User: The target is a cyclophilin-like domain-containing protein from Exiguobacterium.

Target sequence: MNVIRLGLVASMVFLAGCGDDTVRKPENQEGVTSQVEELNVSIRFETNPTAEALQARLPLTLSMQDLHQNEKYFYFDEPFPTNPERVGSIRAGDVMLYGDDCLVLFYKDVETSYAYTRIGRVEDFATLEPLLGSGTVELTFQK

Starting binder: NPVDEDQALFESIVDAAPAGALSREEELRQLEELLERLQAAYAAETDAQNRQKQRYLIARSQESIEQLRAQ

Backbone model:
């Protein structure tokens, strides 16, 4: 695999005590400039119980970790419904469940023998992709 | 950071097969050693982010080992 580890997009922590909450709009009285950019993700969901369960929880802000500069992942503390299948090929922008509690956003095309439950695809992935970086990233999944 | 070192080792092992640098038997042995280290580290780990990395690496290592053993 010819994966070049270049570039880290630093995740910004929104809970630094600036008075902003993740569930509140960052619009306040004074233009206290946060250097934090919100990375918004919209998913075109599959029609299945797993996708419906995630969709019902939106919006969510998740601190997603990286593996192999191919995927971002996050473990929930509660399981989802699953129907795992060996998908063979993954395309950049695919959103999957690994196991029953691990959300995975792929940002590279990957051939795989692992089983996943399909959740959907990232909308407007071309805009998101250059902002993901190779490290941990904070993503806000929109309804 | 020991978890980041384990991730880098996993990535190096799984990249070596396309390059022909590791036989199947050596790849399997290295993954089995890494898996044992990851499981021990996970048992003692308290940092939530490190635990998530270790969980994901453990799962990927187990599946790679199963695939290699099935060949």
């Amino acid at each position: 695999m010819n994966v070049i580890r270049l570039g880290l997009v630093a995740s910004m922590v929104f809970l630094a005590g600036c008075g902003d909450d993740t569930v509140r709009k960052p619009e306040n009285q004074e233009g206290v400039t946060s250097q934090v950019e919100e990375l918004n993700v919209s998913i075109r969901f599959e029609t299945n119980p797993t996708a419906e369960a995630l969709q019902a929880r939106l919006p969510l802000t998740l601190s997603m970790q990286d593996l192999h500069q191919n995927e971002k992942y996050f473990y929930f503390d509660e399981p989802f419904p699953t129907n795992p299948e060996r998908v063979g090929s993954i395309r950049a922008g695919d959103v999957m469940l690994y196991g029953d509690d691990c959300l995975v956003l792929f940002y590279k095309d990957v051939e795989t023998s692992y089983a996943y439950t399909r959740i959907g695809r990232v909308e407007d992935f071309a805009t998101l992709e250059p902002l993901l970086g190779s490290g941990t990233v904070e993503l806000t999944f929109q309804k | 950071n020991p978890v980041d070192e384990d991730q880098a080792l996993f990535e190096s092992i799984v990249d070596a097969a396309p390059a022909g640098a590791l036989s199947r038997e050596e790849e399997l042995r290295q993954l089995e050693e890494l898996l044992e280290r990851l499981q021990a580290a996970y048992a003692a780990e308290t940092d939530a982010q490190n635990r998530q990395k270790q969980r994901y690496l453990i799962a990927r290592s187990q599946e790679s080992i199963e695939q290699l053993r099935a060949q």

Advisor: All structures and outcomes discussed here are computational predictions, not measurements.

User: What happens with lysine in place of the binder's Tyr56 and methionine in place of Glu63?

Advisor: Both sit in helix 3. Tyr56 nestles among target Leu67, Glu71, Tyr73, Tyr75, Tyr98 and Cys102, hydrogen-bonding to Glu71, while Glu63 bonds to target Tyr98 and rests against Tyr114. Predicted affinity decreases sharply, and no reliable binding arrangement emerges. Losing the aromatic ring may be costly, but the two effects cannot be separated.

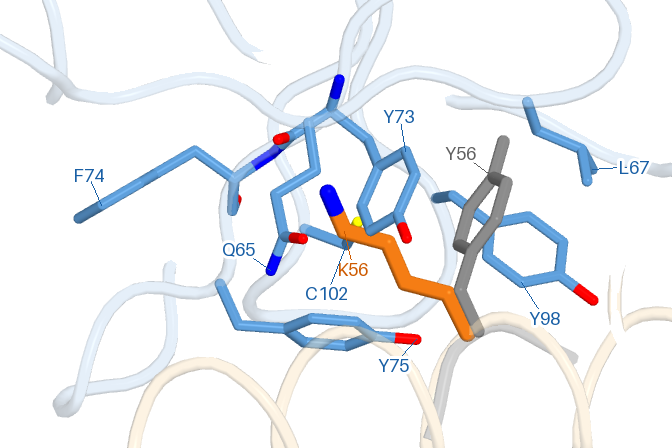
Lysine (orange) in place of Tyr56 (gray), overlaid on the parent's pose, with target Tyr73, Tyr75 and Tyr98 in blue. The close-ups each come from a single predicted structure, whose polar contacts are dashed; a bond that most other predictions lack is treated as absent in the text.

User: And asparagine in place of Gln49?

Advisor: This helix 3 glutamine hydrogen-bonds to target Gln65. Computed binding is essentially unchanged, so the starting design remains the parent. The shorter amide only grazes Gln65, suggesting that bond contributes little.

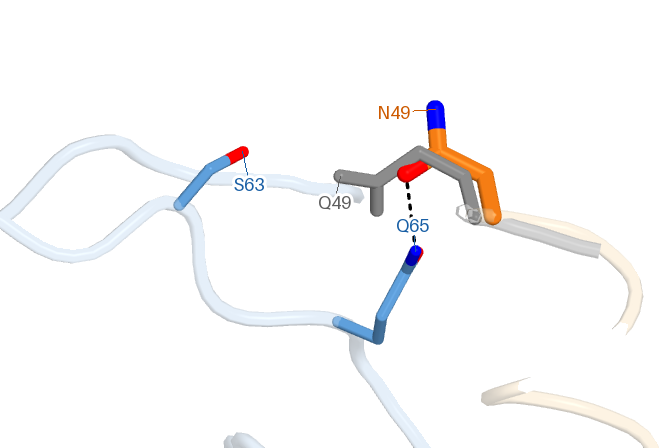
Asparagine in place of Gln49, with target Ser63 and Gln65.

User: What about aspartate in place of Glu11, with phenylalanine in place of Gln49?

Advisor: Glu11, in helix 1, lies against target His68 and bonds to its backbone; Gln49 bonds to target Gln65. The pair is predicted to destabilize the complex greatly, leaving its geometry uncertain. Aspartate may fall short of the backbone, or phenylalanine may suit its polar neighbor poorly.

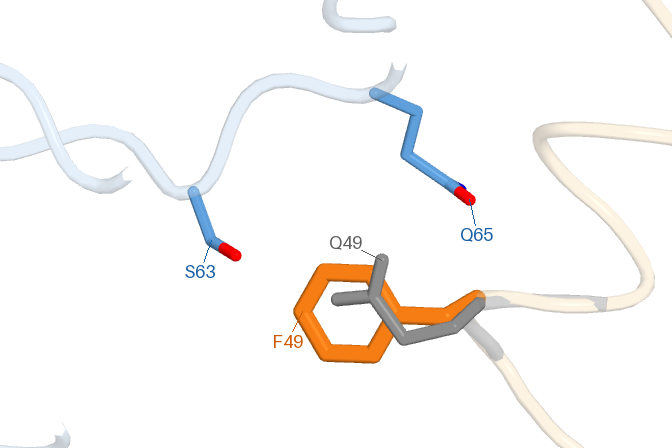
Phenylalanine in place of Gln49, overlaid on the parent's pose, with target Ser63 and Gln65.

User: How does phenylalanine in place of Tyr56 fare?

Advisor: The tyrosine fills a largely aromatic pocket and bonds to target Glu71. Computed binding goes down. Phenylalanine keeps the other pocket contacts but loses Glu71, and a new bond from binder Gln52 to target Gln65 does not compensate. The hydroxyl therefore appears to matter.

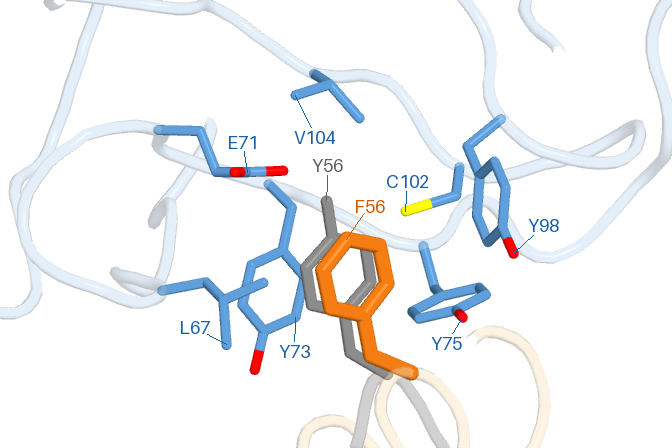
Phenylalanine in place of Tyr56, with target Glu71, Tyr73, Tyr75 and Tyr98.

User: Tyrosine in place of Glu11 and serine in place of Glu63?

Advisor: Glu11 holds target His68, and Glu63 meets target Tyr98 and Tyr114. This variant is predicted to bind far worse, with no dependable placement. Removing two long hydrogen-bond acceptors may loosen both helices' hold, though either substitution could dominate.

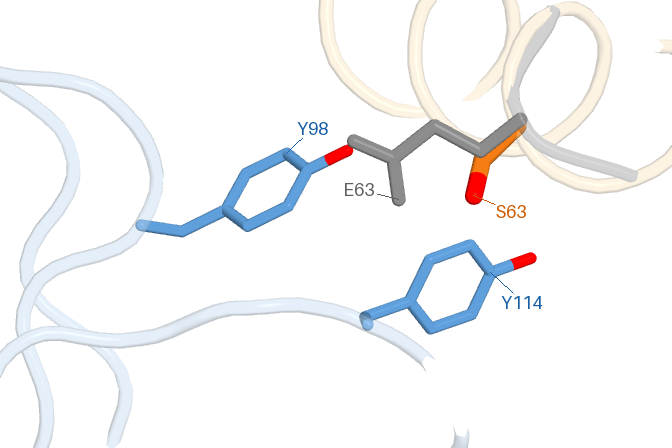
Serine in place of Glu63, overlaid on the parent's pose, with target Tyr98 and Tyr114.

User: What does lysine in place of Gln52 do?

Advisor: Gln52, in helix 3, leans on target Tyr75. The substitution is expected to reduce affinity greatly. The binder cannot be positioned reliably, so contacts offer no explanation; perhaps a positive charge is unwelcome here.

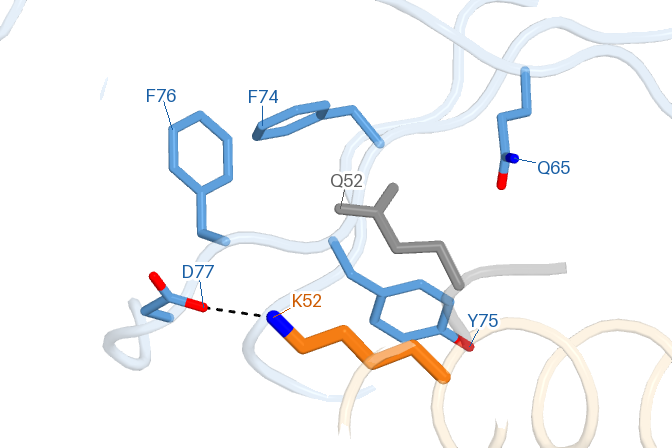
Lysine in place of Gln52, with target Gln65, Tyr75 and Asp77.

User: And valine in place of Pro18?

Advisor: Pro18, in helix 1, has no lasting contact with the target. Predicted affinity stays about level, and the parent is kept. The binder shifts, but valine also finds no steady partner, which may explain the indifference.

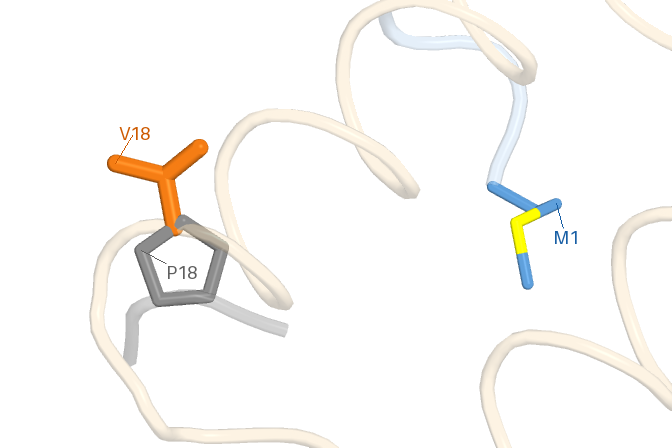
Valine in place of Pro18, with target Met1.

User: What about asparagine in place of Gln49 together with leucine in place of Ala59?

Advisor: Gln49 bonds to target Gln65, and Ala59, also in helix 3, sits against target Tyr98. Computed binding goes down steeply, without a trustworthy structure. Since the asparagine alone is neutral, leucine is the likelier cause, possibly by crowding Tyr98.

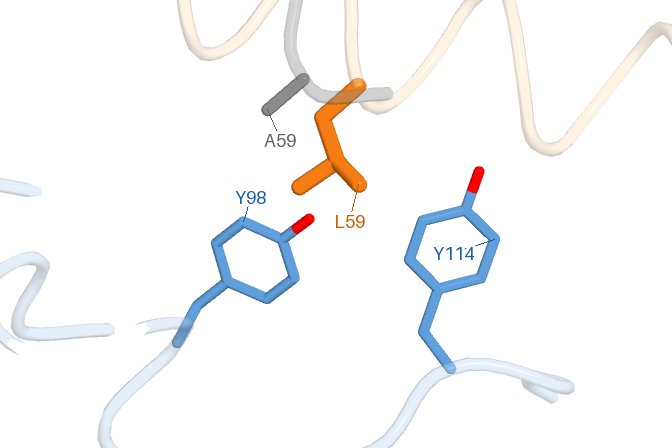
Leucine in place of Ala59, with target Tyr98 and Tyr114.

User: Isoleucine in place of Tyr56?

Advisor: That ring touches three target tyrosines, and its hydroxyl reaches Glu71. Predicted affinity decreases dramatically, and the docking becomes uncertain. A short, branched side chain probably replaces neither the flat ring nor its hydrogen bond.

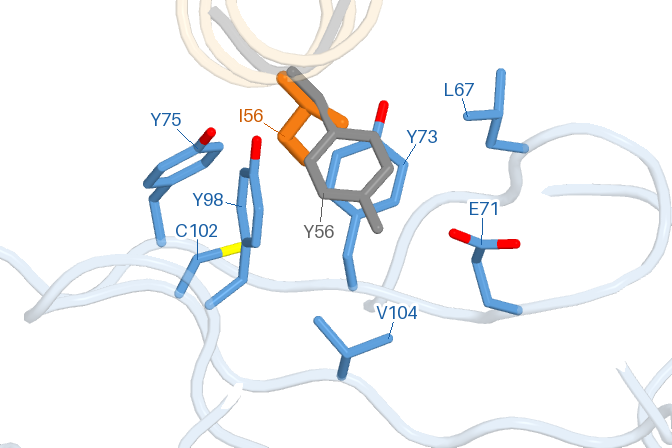
Isoleucine in place of Tyr56, overlaid on the parent's pose, with target Glu71, Tyr73 and Tyr98.

User: How about arginine in place of Gln49 with phenylalanine in place of Tyr56?

Advisor: The original residues bond to target Gln65 and Glu71, respectively. The variant is predicted to bind much worse, with no clear arrangement. The loss exceeds that from phenylalanine alone, so arginine's bulk or charge may add a penalty.

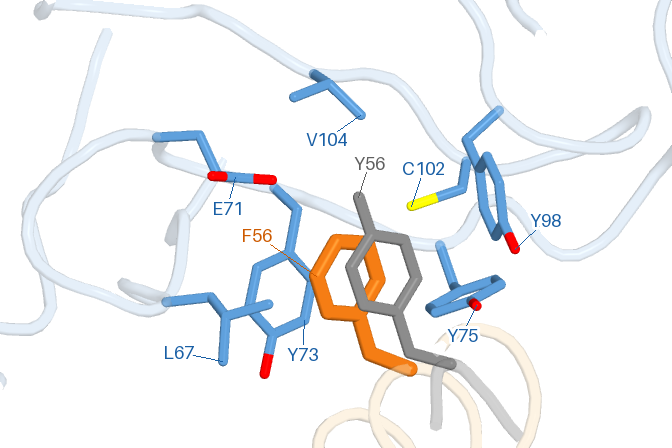
Phenylalanine in place of Tyr56, with target Leu67, Glu71 and Tyr75.

User: Leucine in place of Gln7, plus methionine in place of Glu63?

Advisor: Gln7, in helix 1, bonds to the backbone of target Asp66 and touches Leu67; Glu63 bonds to target Tyr98. Together the substitutions are predicted to destabilize the complex severely, and the new contacts are unresolved. Neither nonpolar replacement can preserve those bonds, a plausible reason.

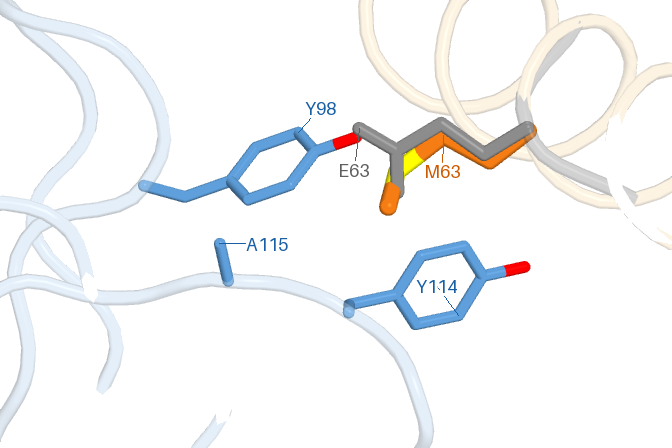
Methionine in place of Glu63, overlaid on the parent's pose, with target Tyr98, Tyr114 and Ala115.

User: What of tyrosine in place of Glu63 and serine in place of Gln67?

Advisor: Glu63 contacts target Tyr98 and Tyr114, and Gln67, further along helix 3, bonds to target Ser113. Computed binding hardly moves, so the parent stays. Tyr63 lies against target Ser113 and Tyr114, bonding to Thr112 and the Ser113 backbone, while binder Gln52 gains a bond to target Tyr75's backbone. Ser67 only brushes Ser113, so gains and losses may cancel.

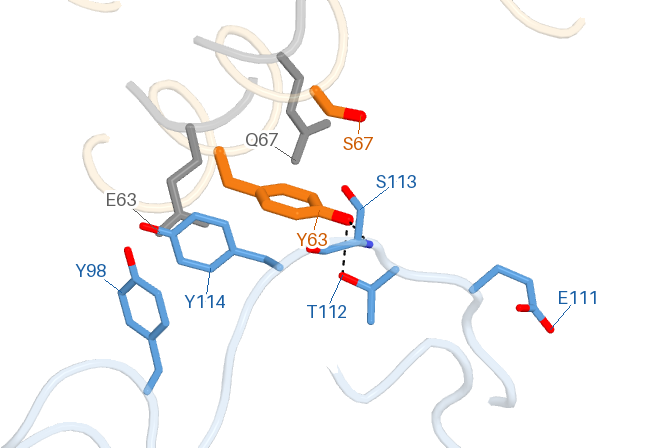
Tyrosine in place of Glu63 and serine in place of Gln67, with target Thr112, Ser113 and Tyr114.

User: And lysine in place of Arg55 with asparagine in place of Gln67?

Advisor: Arg55, in helix 3, rests on target Tyr75 and forms a salt bridge with Asp101; Gln67 bonds to target Ser113. Predicted affinity increases, and this variant becomes the parent. Lys55 keeps both contacts, while Asn67 bonds to target Arg86 and to Ser113's side chain and backbone. That richer network may help, although neither substitution is tested alone.

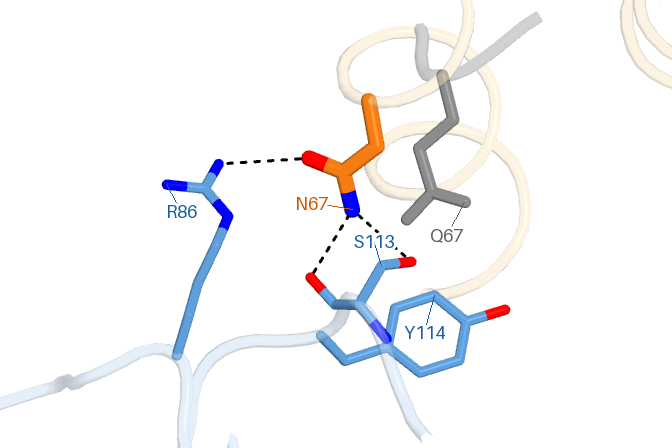
Asparagine in place of Gln67, with target Arg86, Ser113 and Tyr114.

User: On this parent, what does asparagine in place of Gln49 do?

Advisor: Here Gln49 only skims target Gln65. The substitution is expected to enhance affinity and is carried forward. Asn49 also just skims Gln65, but binder Glu63 gains a salt bridge with target Arg86. Local contacts do not explain the gain, and the earlier neutral result suggests it depends on the surrounding sequence.

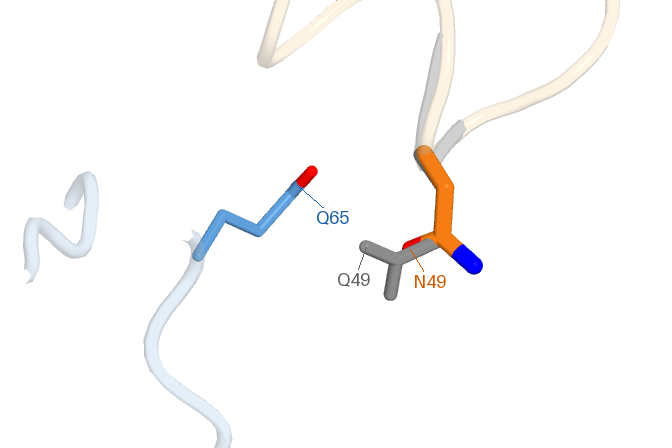
Asparagine in place of Gln49, with target Gln65 and the previous binder overlaid on the new pose.

User: Phenylalanine in place of Gln7 and asparagine in place of Asp15?

Advisor: In helix 1, Gln7 bonds to target Asp66's backbone and Asp15 to target His68. Computed binding goes down markedly. Phe7 lies against target Leu67 and His68, but both original bonds vanish. Binder Glu11 also loses target Leu67 and its bond to the His68 backbone, and binder Lys53 leaves target Gln65. Hydrophobic contact apparently cannot replace this polar network.

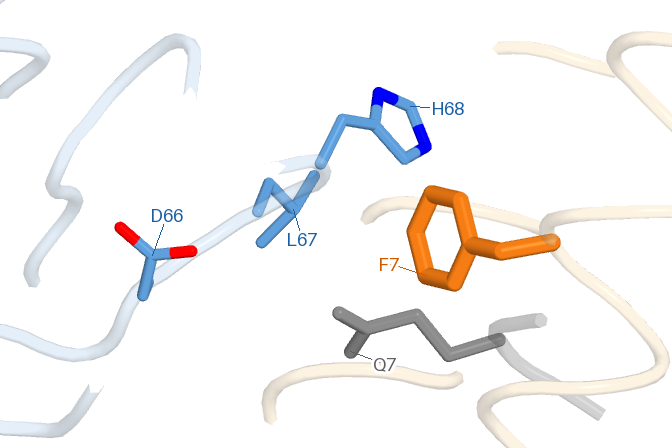
Phenylalanine in place of Gln7, with target Asp66, Leu67 and His68.

User: What about arginine in place of Lys53 and serine in place of Asn67?

Advisor: Lys53, in helix 3, touches target Gln65, and Asn67 bonds to target Arg86 and Ser113. The variant is predicted to bind worse. Arg53 retains its contact, but Ser67 scarcely reaches Ser113. Binder Glu63 loses its salt bridge and settles against target Tyr98, which loses contacts with binder Tyr56 and Ala59. Serine may be too short, though arginine could contribute.

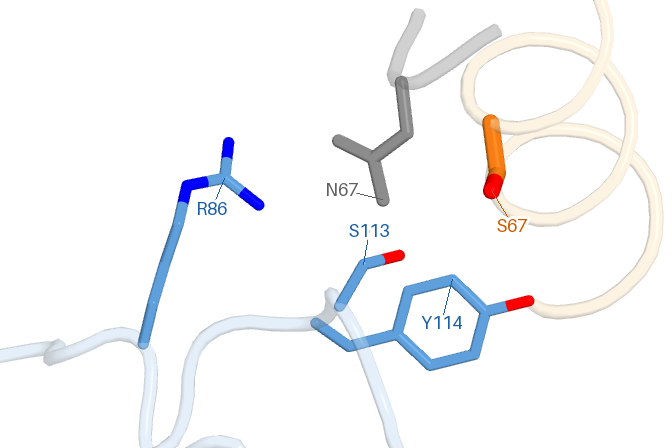
Serine in place of Asn67, with target Arg86, Ser113 and Tyr114.

User: Threonine in place of Gln7, with tryptophan in place of Leu9?

Advisor: Gln7 engages target Asp66 and Leu67, whereas nearby Leu9 has no steady target partner. Predicted affinity is about the same, and the parent stands. Thr7 grazes Leu67 and Trp9 makes no lasting contact, so Gln7's hydrogen bond may be dispensable.

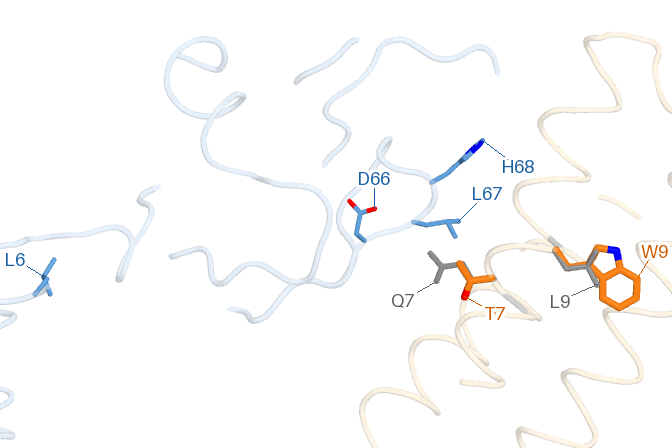
Threonine in place of Gln7 and tryptophan in place of Leu9, with target Asp66, Leu67 and His68.

User: And asparagine in place of Val14, with glycine in place of Ser64?

Advisor: Val14, in helix 1, lightly touches target His68 and Tyr114; Ser64, in helix 3, bonds to Tyr114. The pair is predicted to stabilize the complex and is kept. Asn14 merely brushes His68, as Gly64 does Tyr114, but binder Arg60's backbone gains a bond to Tyr114. That ring may have room to settle closer, though neither substitution can be credited alone.

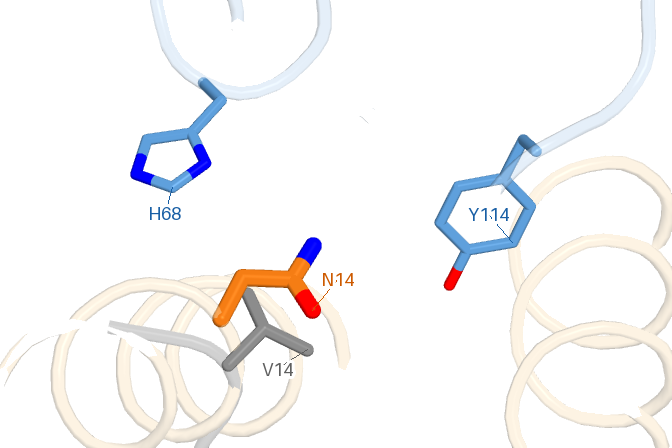
Asparagine in place of Val14, with target His68 and Tyr114.

User: Which design is best overall?

Advisor: The one carrying Asn14, Asn49, Lys55, Gly64 and Asn67. It is predicted to bind far better than the start, with a confidently modelled interface.

Its sequence: NPVDEDQALFESINDAAPAGALSREEELRQLEELLERLQAAYAAETDANNRQKQKYLIARSQEGIENLRAQ

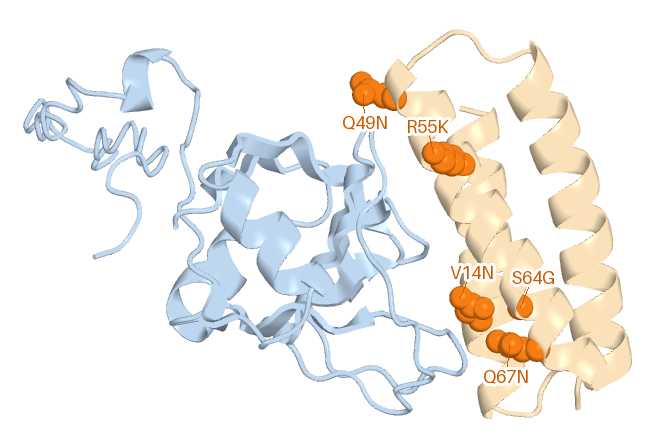
The whole complex, with the target pale blue, the binder pale orange and the changed side chains as orange spheres.

User: What does this target want from a binder?

Advisor: The predictions favor tyrosine at binder position 56, its ring in the aromatic pocket and its hydroxyl on target Glu71. Complementary charges surround it: binder Lys55, Arg60 and Glu63 pair with target Asp101, Glu71 and Arg86, respectively. Neutral amides suit position 52, against target Tyr75, and position 67, bonding to target Arg86 and Ser113. In helix 1, Phe10 covers target Leu67, while acidic Glu11 and Asp15 hold target His68. Asn49 is favored only in context, and Asn14 and Gly64 are supported only as a pair.

The predictions argue against replacing Tyr56 or putting lysine at 52. Less certainly, because the evidence comes from paired substitutions, they disfavor bulk at 49 or 59, methionine or serine at 63, and disrupting the hydrogen bonds to target His68.